A helical surface that mixes hydrophobic side chains with acids and bases poses an awkward problem: a binder must cover the greasy parts without burying a charge that has no partner. The surface here belonged to glutamyl-tRNA amidotransferase from Pseudomonadota, possibly a single domain of it.

Target sequence: MSALKEQLTAAMKDAMRAKEKARLGVFRMALAAIKQIEVDERIDPDDARVLALLDKLIKQRKDSATQYRDANRPELAEIEEAEIVVLQEFLPTQLTDAEIDALIDDAMAQTGASGMQDMGKVMGILKPQLQGRADMGAASGKVRAKLA

The starting design was a 68-residue minibinder: QRRRSELTKRMRKILRRLSSIFKYMSVRARKAAASGDGESGKKAVLIFALLKRILRLLKEQFYEFLLQ

Here is the predicted structure of the unmutated complex.
């Protein structure tokens, strides 16, 4: 069993005992999403797979929050954003902007990247380094700016 | 047991198809909001954001059921 899945399970039980309804809902949702992986892919996901799932859940909530704010419904966006904060508790220590920039420069040097045709090569090196530790959308934006 | 497995397959297929439809309609709504039918497009963006949240909750309930 993934250590992250164990941590999420323990956090769910703690939230139940503490009667923290909002936190409990987030953990039940994350564990249900892990079950979806187990059923659809017929695997017991490891920490890397669970981390990728947490990133996806966070991105989905960021997209929804943007849509709600664009529709002048900030109260709905705030609900999504609060769920992101709970999910982020289970991510590893986040990289700083300086660390992300250094990794981007290193990946560009490794690939000899000089233009947008090299974007895929650069991101392929970066993804395992950044997953769970940085916003991949923001990182890809930085790479695009440096290759432009 | 055989009937439950078949219902599970059907539910997964329905949920996948609904996800695809809502994603497509959300893209079209965002384009309409950007291209000059702004008020109708903004309302459509909100509706499909809400529908996607409802679908997310249905998926969660379904997979919670399978945990039992």
């Amino acid at each position: 069993m993934s250590a992250l899945k164990e941590q999420l399970t323990a956090a769910m039980k703690d939230a139940m005992r503490a009667k923290e309804k909002a936190r409990l809902g987030v953990f039940r949702m994350a564990l249900a999403a892990i079950k979806q992986i187990e059923v659809d892919e017929r695997i017991d996901p490891d920490d890397a797979r669970v981390l990728a799932l947490l990133d996806k859940l966070i991105k989905q909530r960021k997209d929804s929050a943007t849509q709600y704010r664009d529709a002048n419904r900030p109260e709905l966006a705030e609900i999504e954003e609060a769920e992101i904060v709970v999910l982020q508790e289970f991510l590893p220590t986040q990289l700083t902007d300086a660390e992300i920039d250094a990794l981007i420069d290193d990946a560009m040097a490794q690939t000899g990247a000089s233009g947008m045709q090299d974007m895929g090569k650069v991101m392929g090196i970066l993804k395992p380094q950044l997953q769970g530790r940085a916003d991949m959308g923001a990182a890809s934006g930085k790479v695009r700016a440096k290759l432009a | 047991q055989r009937r439950r497995s078949e219902l599970t397959k059907r539910m997964r297929k329905i949920l996948r198809r609904l996800s695809s439809i809502f994603k497509y309609m959300s893209v079209r709504a965002r384009k309409a909001a950007a291209s000059g039918d702004g008020e109708s497009g903004k309302k459509a963006v909100l509706i499909f954001a809400l529908l996607k949240r409802i679908l997310r909750l249905l998926k969660e309930q379904f997979y919670e059921f399978l945990l039992q």

All structures and outcomes were computed rather than measured, with each change in binding reflecting how a structure prediction model rated that variant's interface. The binder met the target mainly through its second helix. Each round made substitutions in the baseline, the best binder so far.

Round 1 introduced p.Thr8Lys/p.Lys42Ala/p.Val45Arg. Binder Thr8 had no steady contact, Lys42 grazed target Ala71, and Val45 rested against target Gln67. The combination was predicted to impair binding. The variant could not be placed reliably, so the cause was uncertain, though a long, charged arginine may have fitted poorly in valine's place.

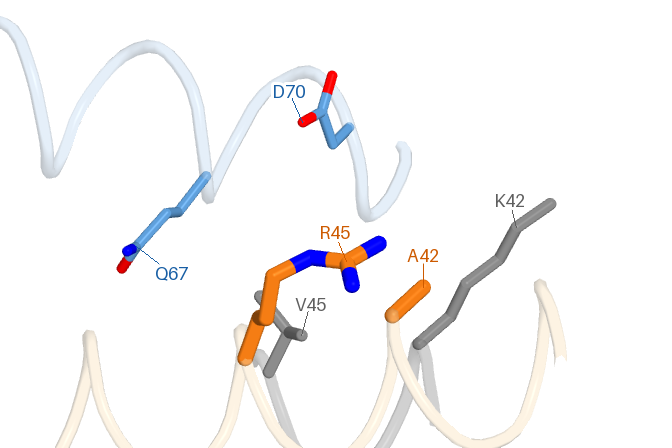
Substitutions p.Val45Arg and p.Lys42Ala near target Gln67 and Asp70, with old side chains gray, new ones orange and target residues blue. The close-ups each come from a single predicted structure, whose polar contacts are dashed; the text goes by what most predictions agree on, which may be fewer bonds.

Round 2 tried p.Glu6Arg/p.Tyr63Leu/p.Glu64Met. Binder Glu6 lay outside the interface, Tyr63 spanned target Ala32, Lys35, Gln36 and Val39, and Glu64 formed a salt bridge with target Arg28. This variant was a poorer predicted binder. Its position was uncertain too, leaving the loss of the broad ring and of the ion pair as possible causes.

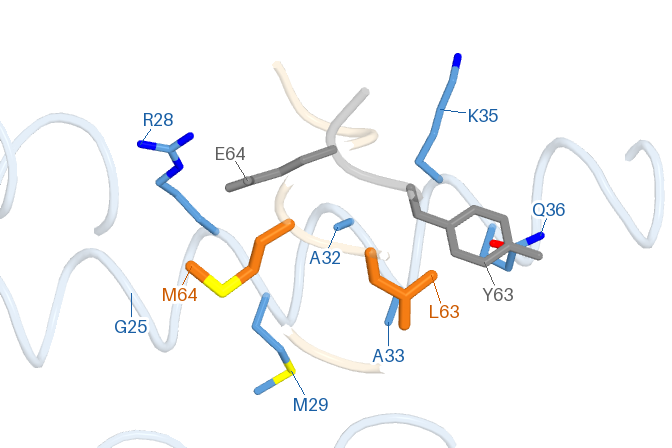
Substitutions p.Tyr63Leu and p.Glu64Met with target Arg28, Ala32, Lys35 and Gln36.

In round 3, p.Ser5Arg/p.Glu60Ala/p.Tyr63Leu replaced the binder's noncontacting Ser5, its Glu60 beside target Met29, and Tyr63 again. Binding was predicted to weaken. Arg5 made no lasting contact, Ala60 still met Met29, and binder Arg56 gained a salt bridge to target Glu83. Leu63, however, only brushed target Ala32, suggesting that leucine was too small to cover the tyrosine's patch.

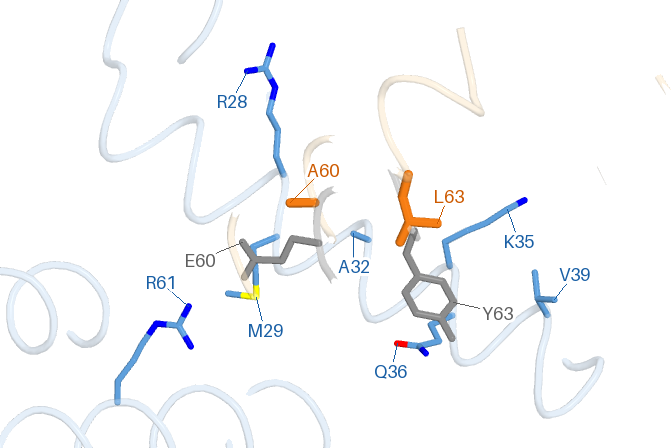
Substitutions p.Tyr63Leu and p.Glu60Ala with target Met29, Ala32, Lys35, Gln36 and Val39.

Round 4 made p.Lys42Ala/p.Arg53Gln/p.Arg56Gln. Besides the peripheral Lys42, this changed binder Arg53, which paired with target Glu80 and Glu83, and Arg56, which paired with Glu80 while lying against the like-charged target Arg61. The set was predicted to diminish binding greatly. No dependable complex emerged, plausibly because neutral glutamines could not replace those salt bridges.

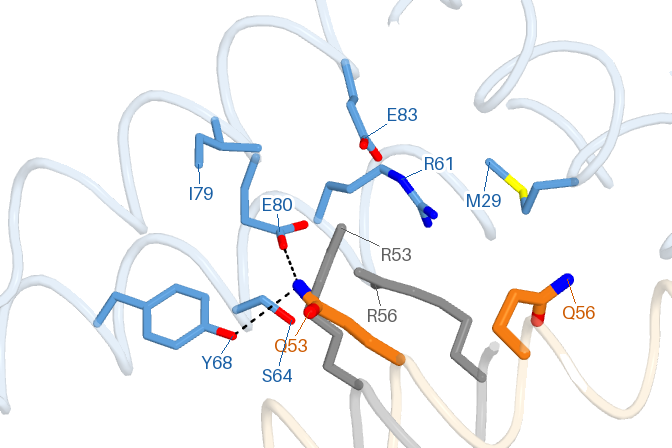
Substitutions p.Arg53Gln and p.Arg56Gln with target Arg61, Glu80 and Glu83.

Round 5 brought p.Leu46Met/p.Ala49Gly/p.Leu66Ala. Binder Leu46 nestled against target Tyr68, Ala71 and Arg73, Ala49 also touched Tyr68, and Leu66 met target Lys35. The result was a much poorer predicted binder, with no reliable placement. Glycine removes a methyl group and tends to loosen helices, so it may have disturbed the packing around Tyr68, but its effect was not isolated.

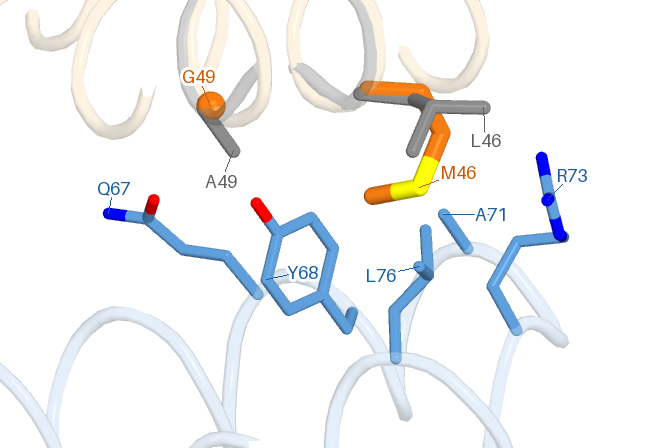
Substitutions p.Leu46Met and p.Ala49Gly, with the variant laid onto the earlier design's pose, near target Tyr68, Ala71 and Arg73.

Round 6 tested p.Lys42Ala/p.Gln61Asp, at one binder position that skimmed target Ala71 and another with no stable contact. The pair was predicted to impair binding. Ala42 lost that light touch, while Asp61 gained a salt bridge to target Arg28. These contacts did not readily explain the decline.

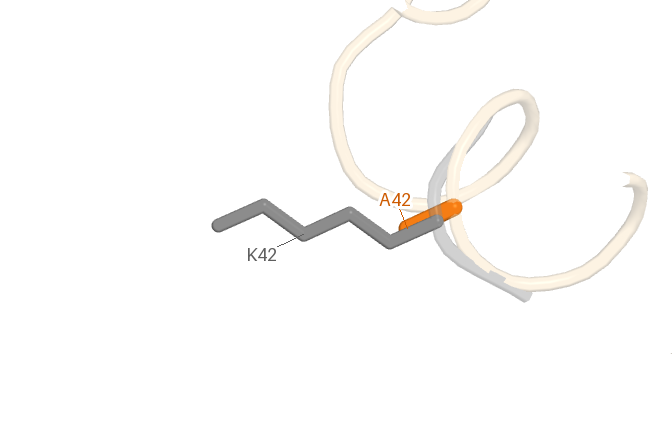
Substitution p.Lys42Ala, with no target residue close enough to be drawn.

Round 7 combined p.Val45Arg/p.Tyr63Leu, altering the binder's contacts with target Gln67 and with the patch from Ala32 to Val39. Together they were predicted to weaken binding sharply. The model found no convincing arrangement, perhaps because both ends of the contact helix had been disturbed at once.

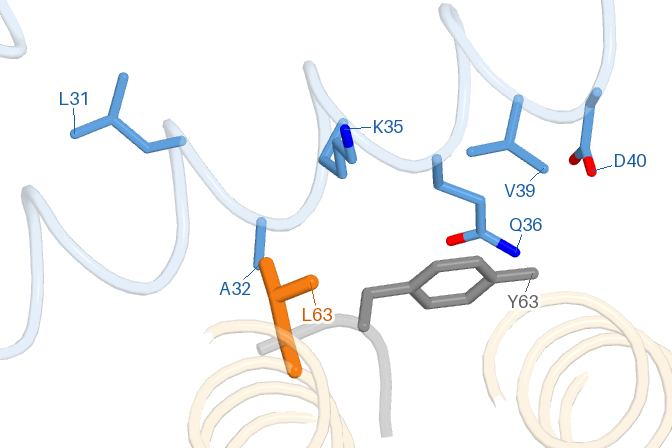
Substitution p.Tyr63Leu with target Ala32, Lys35, Gln36 and Val39.

In round 8 came p.Arg30Val/p.Glu60Asp/p.Tyr63Leu. Binder Arg30 just reached target Gln67, Glu60 adjoined target Met29, and Tyr63 covered its usual patch. A large drop in binding was predicted, and the docking was again uncertain. Losing the ring was one likely contributor; aspartate also favors helices less than glutamate does.

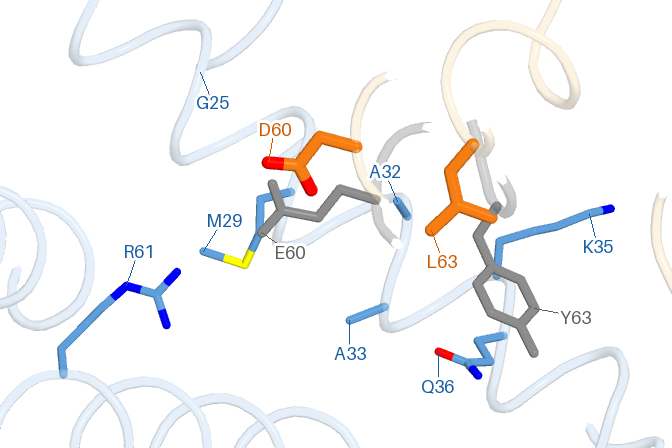
Substitutions p.Tyr63Leu and p.Glu60Asp with target Met29, Ala32, Lys35 and Gln36.

Round 9 paired p.Glu60Ala/p.Glu64Met, replacing the binder's acids against target Met29 and Arg28. This was predicted to boost binding greatly, and the variant became the baseline. Ala60 kept its Met29 contact, while Met64 traded the salt bridge for packing against target Met12, Leu31 and Ala32. Binder Arg56 and Leu57 reached Met29, and Arg56 added a bridge to target Glu83, although binder Leu66 and Leu67 eased away from target Lys35. Nonpolar side chains probably suited this greasy patch better than acids, which are costly to strip of water. Both substitutions had appeared in poorer variants, each time alongside p.Tyr63Leu, which may have masked their value.

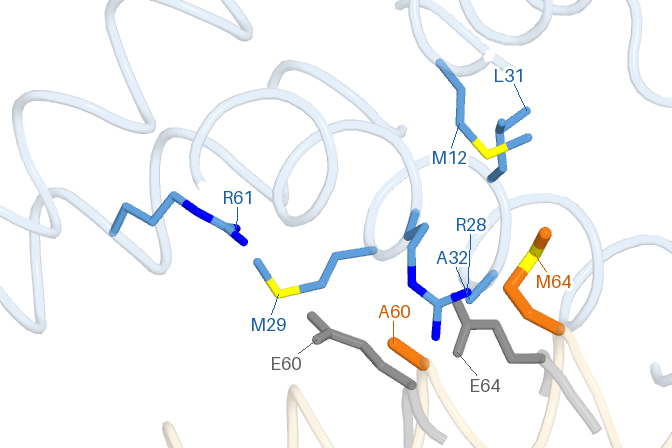
Substitutions p.Glu64Met and p.Glu60Ala with target Met12, Arg28, Met29, Leu31 and Ala32.

Round 10 examined p.Lys59His/p.Phe65Glu. Binder Lys59 lightly touched target Ala32 and Gln36, and Phe65 leaned on target Arg28. Predicted binding was essentially unchanged, so the baseline stayed. His59 packed against both neighbors and hydrogen-bonded to Gln36, while Glu65 paired with Arg28, which binder Met64 now also touched. The new polar bonds may only have repaid the cost of displacing water.

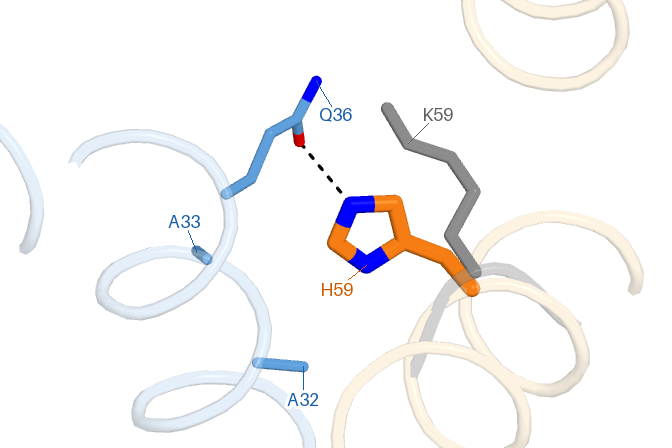
Substitution p.Lys59His with target Ala32, Ala33 and Gln36.

Round 11 applied p.Leu50Pro/p.Lys52Glu/p.Arg56Met. Binder Leu50 contacted target Tyr68, Lys52 grazed target Gln67, and Arg56 bridged target Glu80 and Glu83. These substitutions were predicted to impair binding severely. No trustworthy complex was obtained. Proline, lacking a backbone NH, could have broken the helix, and methionine offered the glutamates no countercharge.

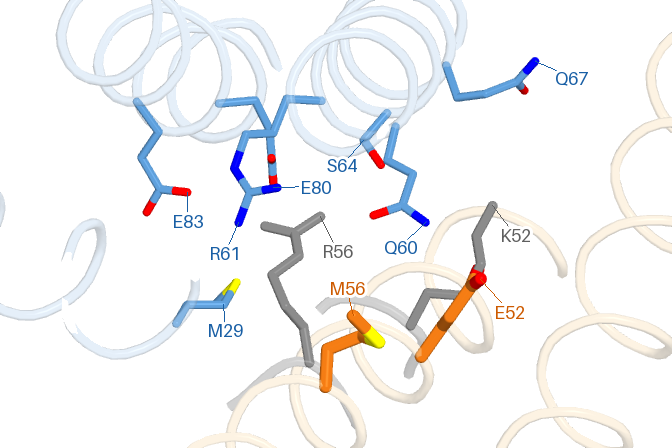
Substitutions p.Arg56Met and p.Lys52Glu with target Arg61, Gln67, Glu80 and Glu83.

Round 12 introduced p.Arg16His/p.Ala60Val/p.Met64Tyr. Binder Arg16 brushed target Gln36, Ala60 touched target Met29, and Met64 lay against target Met12, Leu31 and Ala32. The trio was predicted to strengthen binding and was carried forward as the baseline. His16 hydrogen-bonded to target Asp40, Val60 covered target Arg28 and Met29, and Tyr64 packed along Arg28, Leu31 and Ala32. The Met12 contact went, as did binder Leu57's contact with Met29. Fuller coverage around Arg28 and the new hydrogen bond may both have helped.

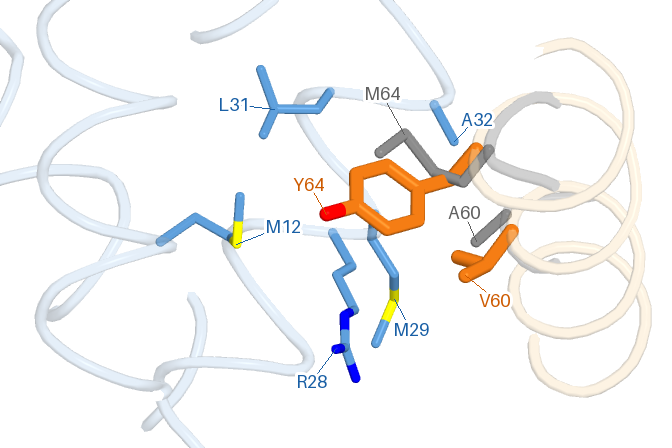
Substitutions p.Met64Tyr and p.Ala60Val with target Met12, Arg28, Met29, Leu31 and Ala32.

Round 13 tried p.His16Asn/p.Leu46Ser/p.Tyr64Trp. Binder His16 bonded to target Asp40, Leu46 sat among target Tyr68, Ala71 and Arg73, and Tyr64 covered target Arg28, Leu31 and Ala32. This made a far poorer predicted binder. Trp64 reached target Met12 and hydrogen-bonded to Arg28's backbone but left Ala32. Asn16 lost Asp40, and Ser46 retained only Tyr68. Binder Arg12, Leu50 and Arg56 also lost packing, so the interface seemed to have loosened along its length.

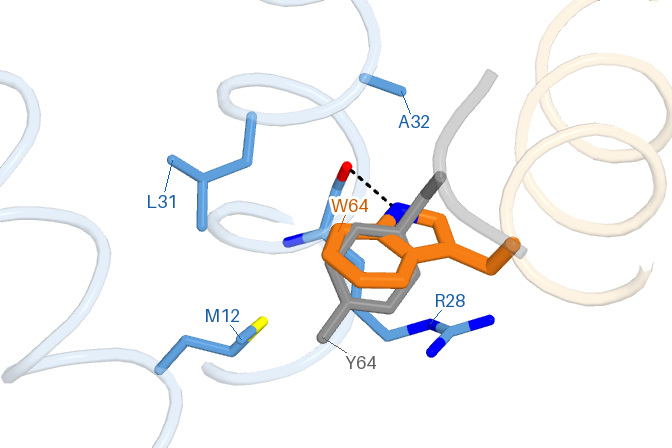
Substitution p.Tyr64Trp with target Met12, Arg28, Leu31 and Ala32.

In round 14, p.Ala49Gln/p.Arg56Asn changed binder Ala49, which touched target Tyr68 and hydrogen-bonded to it through the backbone, and Arg56, partner of target Glu80 and Glu83. Binding was predicted to diminish. Gln49 formed hydrogen bonds to target Ser64 and Gln67 but lost the one to Tyr68, and Asn56 held no steady contact. The missing salt bridges probably outweighed any gain.

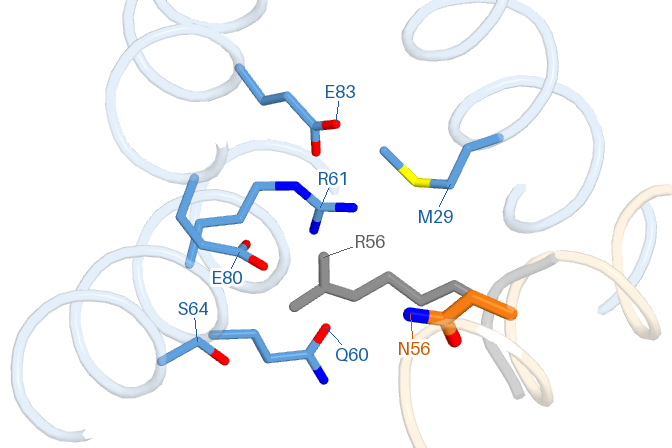
Substitution p.Arg56Asn with target Met29, Arg61, Glu80 and Glu83.

Round 15 made p.Arg56Glu/p.Leu67Val, reversing the binder charge that sat between target Arg61 and the two glutamates, and shortening a residue that skimmed target Lys35 and Val39. The changes were predicted to weaken binding. Val67 touched what leucine had, and Glu56 paired with Arg61 but gave up Glu80 and Glu83. Satisfying the two acids apparently mattered more than relieving the repulsion from Arg61.

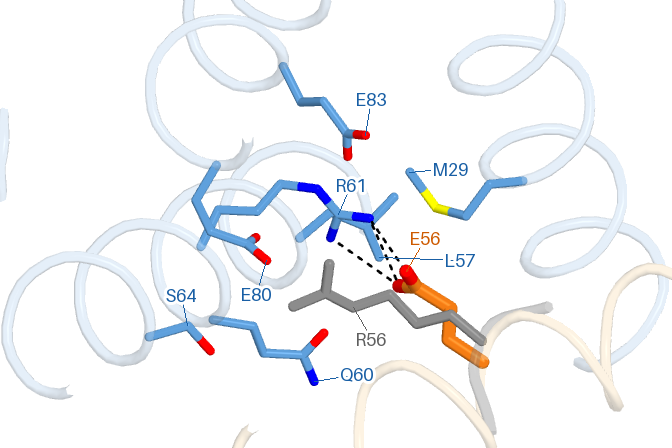
Substitution p.Arg56Glu with target Met29, Arg61, Glu80 and Glu83.

Round 16 tested p.Thr8Lys/p.Gly41Leu, at two binder positions without steady target contacts. The pair was predicted to impair binding substantially. Neither new residue engaged the target, so the contacts offered no explanation; an effect on the binder's own fold was possible.

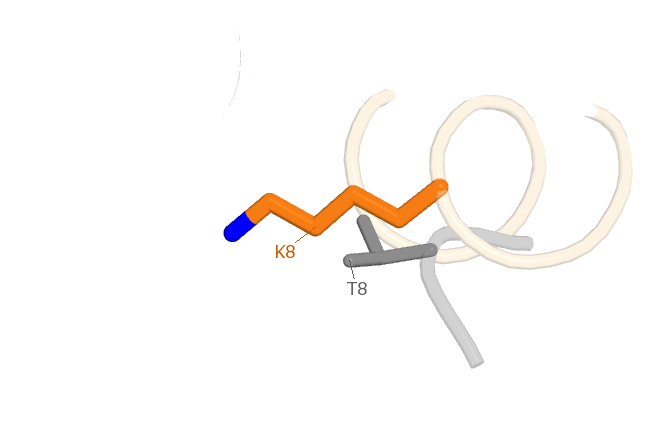
Substitution p.Thr8Lys, with no target residue near enough to be drawn.

The best design overall came from round 12 and carried p.Arg16His/p.Glu60Val/p.Glu64Tyr relative to the start. It was a far better predicted binder, with a confidently modelled interface.

Final sequence: QRRRSELTKRMRKILHRLSSIFKYMSVRARKAAASGDGESGKKAVLIFALLKRILRLLKVQFYYFLLQ

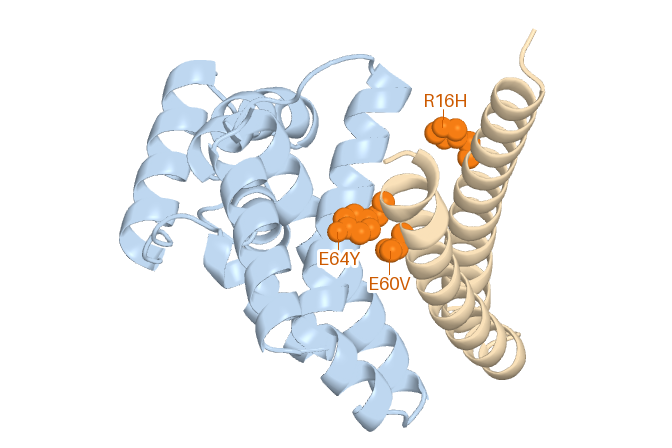
The whole final complex, with the target pale blue, the binder pale orange and side chains that differ from the start shown as orange spheres.

Although no substitution was tested alone, the predictions favored a consistent pattern. The target patch around Arg28, Met29, Leu31 and Ala32 preferred uncharged packing residues at binder positions 60 and 64, with valine and tyrosine in the best design. Binder Tyr63 supplied a broad ring over target Ala32, Lys35 and Gln36. Binder Arg53 and Arg56 answered target Glu80 and Glu83, while Leu46, Ala49 and Leu50 gave target Tyr68 a nonpolar face, flanked by Val45 against target Gln67. On the first helix, binder Arg12 and His16 offered a positive charge and a hydrogen bond to target Asp40.

The predictions disfavored variants with leucine at binder position 63, arginine at 45, any tested replacement of Arg56, or glycine or proline within the helical stretch facing target Tyr68. Adding a salt bridge to target Arg28 from binder position 61 or 65 brought no predicted gain in the combinations tried.